Scientist: The target is a bacterial HAD-IIIA family hydrolase: MTLEDRAKLVKVFVMDVDGTLTDGAMYYTAAGEYMKRFSTRDGMGVTLLRRAGIIPAIITSEQSEIARSRAEKLGIQHVILGSHDKTASLMGLCDQLSVPIASIAYIGDDINDRNVMQLCGCTACPSDAVTSVREIAHYICKAPGGNGAVREFAELILTAQQQPVTVPERW

The starting nanobody, numbered sequentially along its chain, is: EVQLVESGGGLVQPGRSLTLSCAASGSISNSDFLGWYRQAPGKQRELVAAILKSMIFYADSVKGRFTISRDNAKNSIYLQMNSLRPEDTALYYCARILSYPPNRRYWGQGTQVTVSS

The predicted pose of the binder on its target:
Amino acid sequence: MTLEDRAKLVKVFVMDVDGTLTDGAMYYTAAGEYMKRFSTRDGMGVTLLRRAGIIPAIITSEQSEIARSRAEKLGIQHVILGSHDKTASLMGLCDQLSVPIASIAYIGDDINDRNVMQLCGCTACPSDAVTSVREIAHYICKAPGGNGAVREFAELILTAQQQPVTVPERW
Amino acid sequence: EVQLVESGGGLVQPGRSLTLSCAASGSISNSDFLGWYRQAPGKQRELVAAILKSMIFYADSVKGRFTISRDNAKNSIYLQMNSLRPEDTALYYCARILSYPPNRRYWGQGTQVTVSS
Repeated sequence: MTLEDRAKLVKVFVMDVDGTLTDGAMYYTAAGEYMKRFSTRDGMGVTLLRRAGIIPAIITSEQSEIARSRAEKLGIQHVILGSHDKTASLMGLCDQLSVPIASIAYIGDDINDRNVMQLCGCTACPSDAVTSVREIAHYICKAPGGNGAVREFAELILTAQQQPVTVPERW
Repeated sequence: EVQLVESGGGLVQPGRSLTLSCAASGSISNSDFLGWYRQAPGKQRELVAAILKSMIFYADSVKGRFTISRDNAKNSIYLQMNSLRPEDTALYYCARILSYPPNRRYWGQGTQVTVSS
């Protein structure tokens, strides 16, 4: 299948957080992580996916209320925190949504994304993803994590589906 | 706590077959995530095969050779391993994943499979 053929089938867009929606930087105090940095460009990518009827979702290994708060702001209703087996989490999500795995787009950047990405129908990674993930992704974004990679993959999918990638008249 | 007991391991020659069995202490259903993992000496445990409802996963290294199945009436999970190779040598574990808390796994004690001439 071509990349375009894969992108046409997408119904669910699954994202990692650290290193994908962020640049992987972790901001800590003795009380734990206190902040993550997100890109407004990636946020609009998620909004455009939602308006096109594509379901955004997050699967992260971290138990992070910061990630939950960002997801709520962007209208991401399917958030799996603290995943120690992303393959299991993804299979459960497919079951919950009654969608085939072939309709899953997945963007991730590190070793714990590799196995789950090999199940998914359409996969990408940021330009700064680890080598083992870049080797198996269907698409390597030009943009790095936290600086447009999610937006880039979202637009690839929307373009393949002939959906708008422009700001709606009302929003 | 759910108990899982694996059986069916052994020493076999390359190219031969084995069937592993896993008996669960409680009822299993199609909504349970069931899997087989393996761990070779000095390596990390890896997912070999998994089943959840109609979804089935196989690792690339075993695709076409291994088949996972379940028998809910017998509370059992199986792994049919055909065309065995020396690199399949490992301790094989059955796993049951509960939906709450998410990703919690219960392991058996494992059954050894050794493939050598």

Colleague: All structures and outcomes here are computed predictions, not measurements.

Scientist: What happens on changing the binder's methionine 55 to histidine, in CDR2?

Colleague: It ranks worse, so methionine stays. Met55 rests against the target's helical Met91, Cys94 and Asp95, which may suit a flexible, nonpolar chain better than a polar ring. The variant cannot be placed reliably.

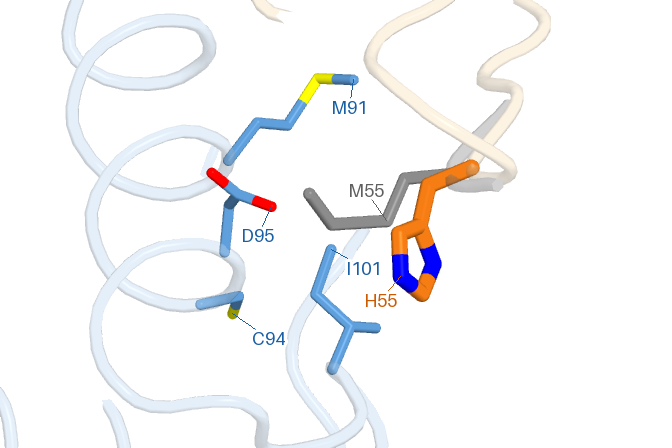
Methionine 55 to histidine, overlaid on the earlier pose, with the old side chain gray, the new orange, and target Met91, Cys94, Asp95 and Ile101 blue. In every panel, a dashed line is a polar contact in that particular model; the text goes by what most predictions agree on, which may be fewer bonds.

Scientist: And arginine 105 to phenylalanine, in CDR3?

Colleague: That ranks better and becomes the best design so far. Arginine only grazes the target's loop residues His84 and Asp85, whereas phenylalanine packs against His84, probably offering that ring a better matching surface.

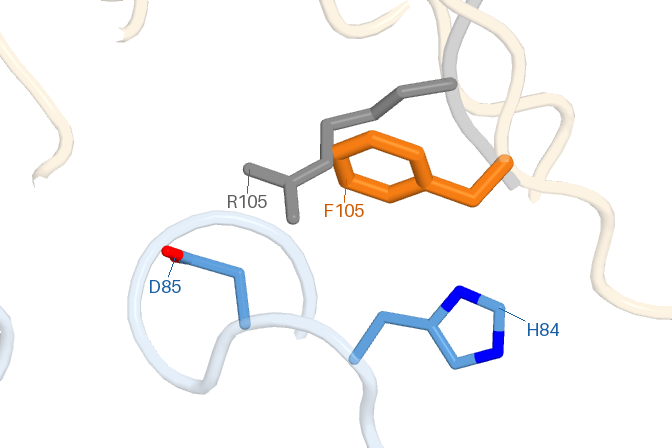
Arginine 105 to phenylalanine, beside target His84 and Asp85.

Scientist: With Phe105 in place, what about phenylalanine 57 to isoleucine, in CDR2?

Colleague: It is predicted to be tolerated, ranking about the same, and is not kept. Phe57 lies against target Thr87, Asn115 and Leu119. Isoleucine retains Leu119 and exchanges the others for Met91, apparently an even trade.

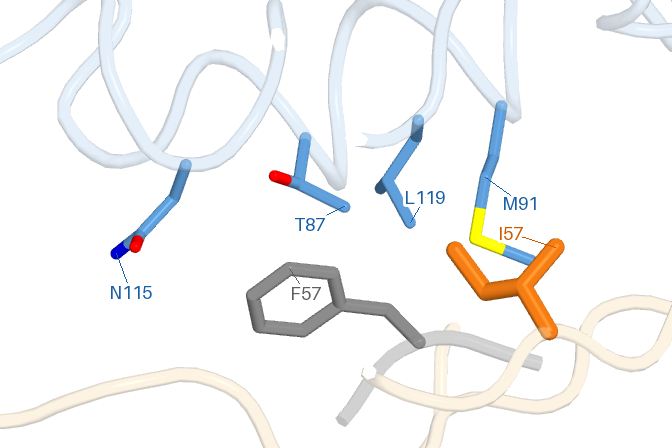
Phenylalanine 57 to isoleucine, with target Thr87, Met91, Asn115 and Leu119.

Scientist: How does isoleucine 97 to valine fare, in CDR3?

Colleague: It gives a better predicted binder and is carried forward. Isoleucine just brushes target Ala88, and the smaller valine makes no lasting target contact, so the contacts don't explain the gain.

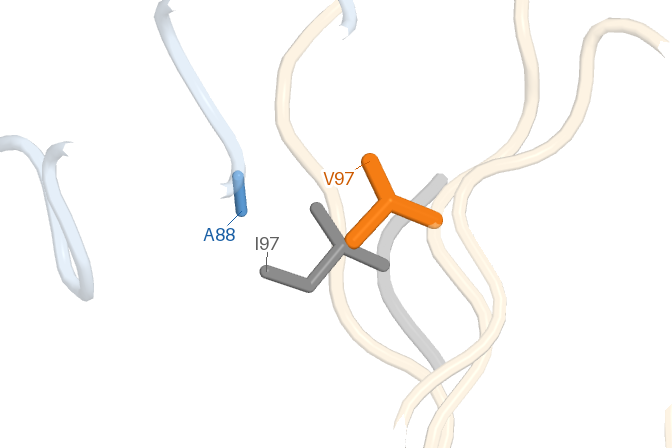
Isoleucine 97 to valine, near target Ala88.

Scientist: Suppose the next step changes phenylalanine 105 to histidine.

Colleague: That is predicted to weaken binding. Histidine trades packing on target His84 for packing and a hydrogen bond with Asp85. Elsewhere, binder Met55 switches from target Ile101 to Asp95, and binder Asp60 loses its salt bridge to target Arg114. The new bond seemingly cannot cover those losses.

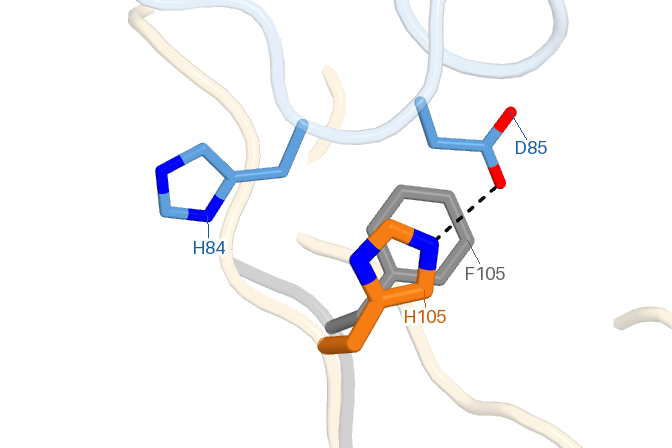
Phenylalanine 105 to histidine, with the old binder overlaid on the new pose, by target His84 and Asp85.

Scientist: What about methionine 55 to isoleucine?

Colleague: It ranks far worse than the best design so far. Methionine there touches target Met91, Cys94 and Ile101, while the variant has no dependable pose. Since histidine also fares poorly, the site may need a long, unbranched chain as well as hydrophobicity.

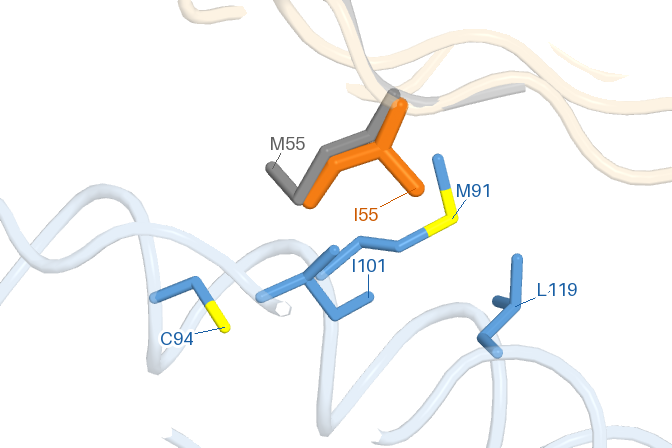
Methionine 55 to isoleucine, overlaid on the earlier pose, with target Met91, Cys94, Ile101 and Leu119.

Scientist: And phenylalanine 105 to asparagine?

Colleague: This mutation is predicted to be severely damaging. A small polar amide probably cannot replace the ring against target His84, though the variant's placement is too uncertain to describe.

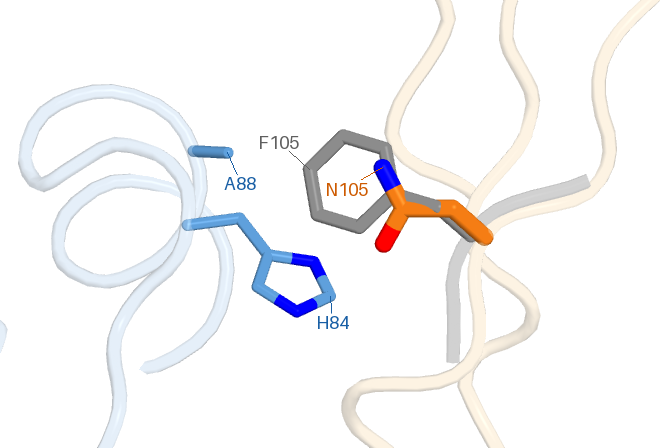
Phenylalanine 105 to asparagine, overlaid on the earlier pose, near target His84 and Ala88.

Scientist: What does changing phenylalanine 57 to tyrosine do?

Colleague: It makes a much poorer predicted binder. The pose shifts, and the ring leaves target Thr87 and Asn115 for Met91 and Ile101, keeping Leu119. Binder Phe33, Leu47 and Met55 gain packing, but binder Leu52, Met55 and Asp60 lose contact with target Asp95, Ile101 and Arg114, respectively. The added hydroxyl may be hard to accommodate.

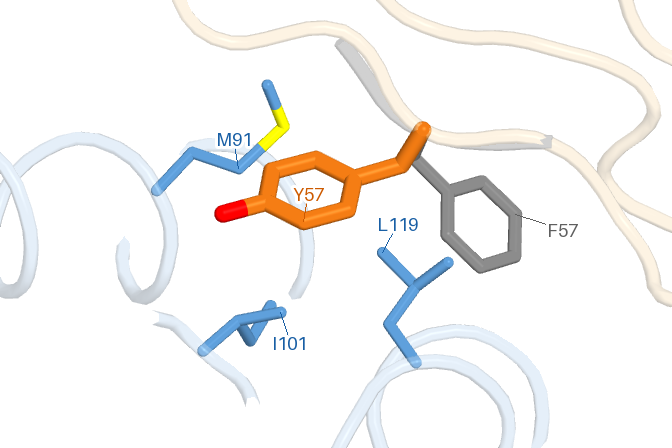
Phenylalanine 57 to tyrosine, with the old binder overlaid on the new pose, by target Met91, Ile101 and Leu119.

Scientist: How about leucine 52 to isoleucine, in CDR2?

Colleague: That is predicted to destabilize the complex greatly. Leucine sits against target Met91 and Asp95, and no reliable pose emerges with isoleucine. The two are isomers, so branching nearer the backbone may spoil the fit against this helix.

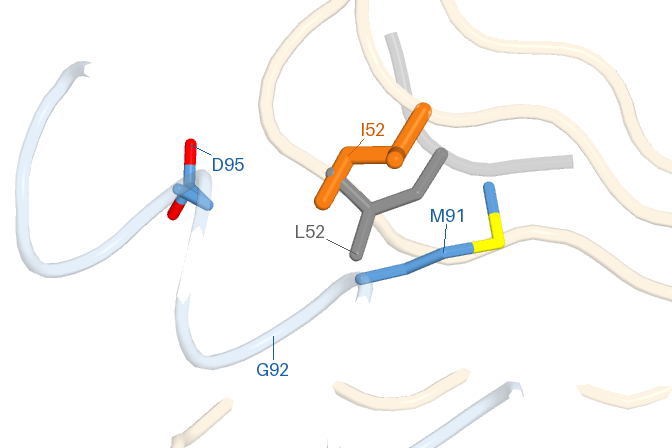
Leucine 52 to isoleucine, with target Met91, Gly92 and Asp95.

Scientist: And if the step is phenylalanine 105 to tyrosine?

Colleague: It ranks far worse. Tyrosine keeps target His84 and adds packing on Asp85, but binder Leu52 loses target Asp95 and binder Phe57 loses target Thr87. Making room for the hydroxyl may disturb CDR2's seating.

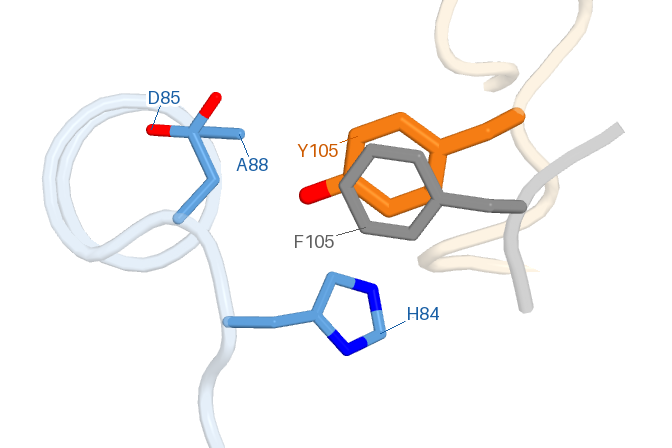
Phenylalanine 105 to tyrosine, beside target His84, Asp85 and Ala88.

Scientist: What about leucine 52 to alanine?

Colleague: It is predicted to weaken binding sharply. The variant's pose is uncertain, but a methyl group probably cannot cover target Met91 and Asp95 as leucine does. With the isoleucine result, this suggests both reach and shape matter.

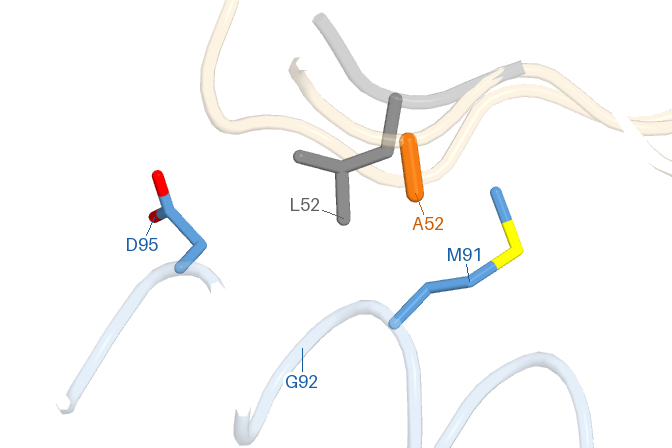
Leucine 52 to alanine, overlaid on the earlier pose, with target Met91, Gly92 and Asp95.

Scientist: And alanine 50 to methionine, also in CDR2?

Colleague: That is a far poorer predicted binder. Alanine already touches target Met91, so a longer chain may crowd the interface, although the variant cannot be positioned with confidence. The best design so far still carries just the Phe105 and Val97 mutations.

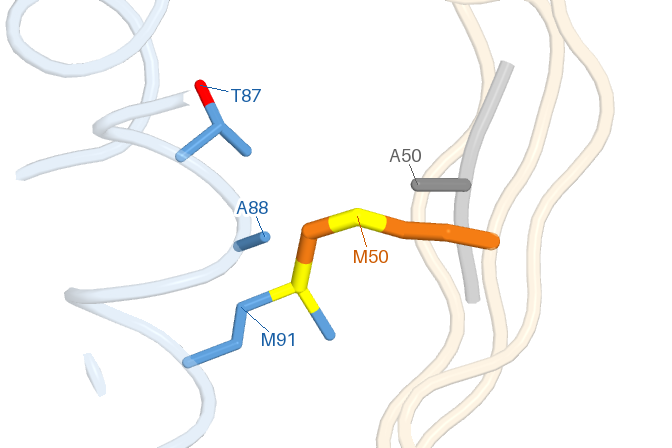
Alanine 50 to methionine, near target Thr87, Ala88 and Met91.

Scientist: How does proline 101 to arginine fare, in CDR3?

Colleague: It is predicted to be highly advantageous and is kept. Neither residue touches the target steadily, but binder Asn103 gains packing on target Ser83 and hydrogen bonds to the backbone of Gly82 and His84. Removing proline's rigidity may let CDR3 settle against that stretch.

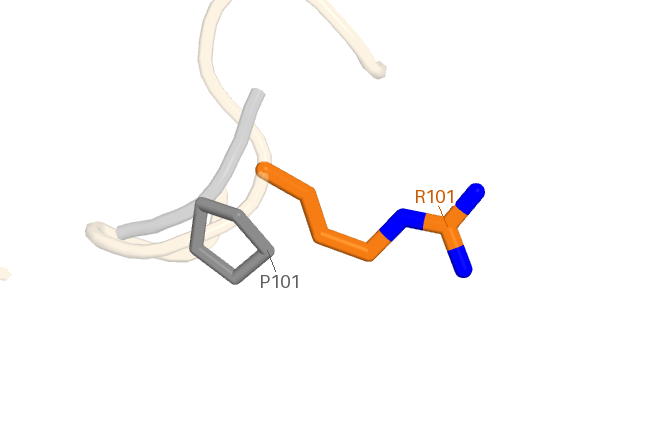
Proline 101 to arginine, with no target residue close enough to draw.

Scientist: With Arg101 present, what comes of phenylalanine 57 to tyrosine?

Colleague: Again it ranks far worse, so phenylalanine stays. This time tyrosine keeps target Thr87, Asn115 and Leu119 and adds a hydrogen bond to Asn115. However, binder Asn103 loses its packing on target Ser83 and its bond to the His84 backbone, and binder Phe105 loses packing on target Asp85. The local gain appears to come at CDR3's expense.

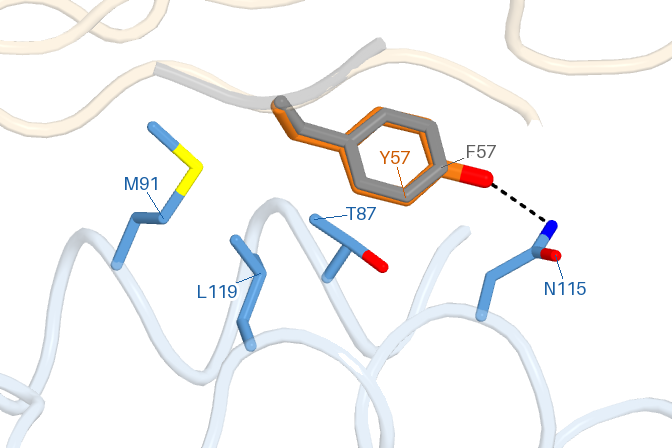
Phenylalanine 57 to tyrosine, with target Thr87, Met91, Asn115 and Leu119.

Scientist: And phenylalanine 33 to tyrosine, in CDR1?

Colleague: It ranks about level and is not adopted. Either ring packs against target Ala88 and Met91, so the hydroxyl seems to matter little here.

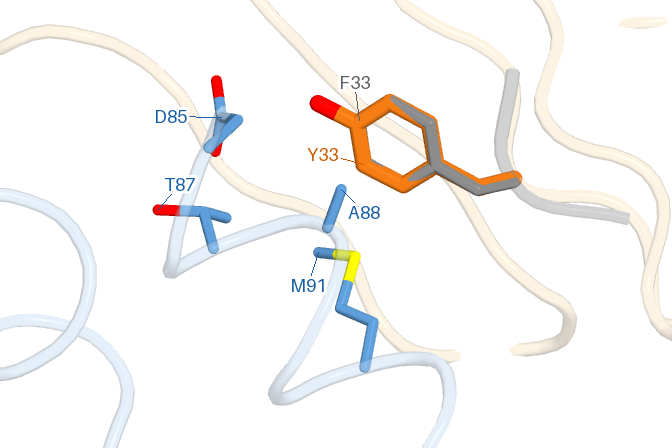
Phenylalanine 33 to tyrosine, near target Asp85, Thr87, Ala88 and Met91.

Scientist: Which design ranks best overall?

Colleague: The one combining isoleucine 97 to valine, proline 101 to arginine and arginine 105 to phenylalanine. It ranks far better than the start, with a confidently predicted interface. Its sequence is: EVQLVESGGGLVQPGRSLTLSCAASGSISNSDFLGWYRQAPGKQRELVAAILKSMIFYADSVKGRFTISRDNAKNSIYLQMNSLRPEDTALYYCARVLSYRPNRFYWGQGTQVTVSS

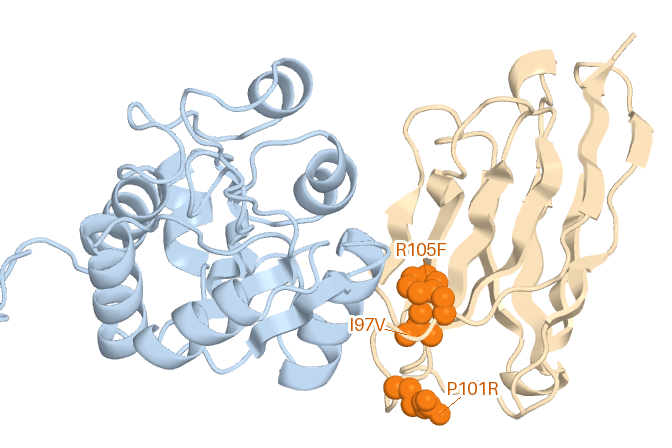
The whole final complex, target pale blue and binder pale orange, with side chains that differ from the start as orange spheres.

Scientist: So what does this target want from a binder?

Colleague: The predictions favor closely fitted nonpolar packing around the target's Met91 helix: an aromatic ring at binder position 33, small Ala50, Leu52 and flexible Met55. Phenylalanine or isoleucine at 57 covers target Leu119, and Phe105 meets target His84.

Polar contacts surround this patch, with binder Ser31 and Lys53 engaging target Asp95, binder Tyr37 engaging target Asp85, and binder Asp60 pairing with target Arg114. In CDR3, Asn103 bonds to the target's backbone, while Val97 and Arg101 seem to help indirectly.

The predictions disfavor methionine's bulk at binder position 50, isoleucine or alanine at 52, histidine or isoleucine at 55, tyrosine at 57, and polar groups at 105. An added hydrogen bond is not favored when it costs contacts elsewhere.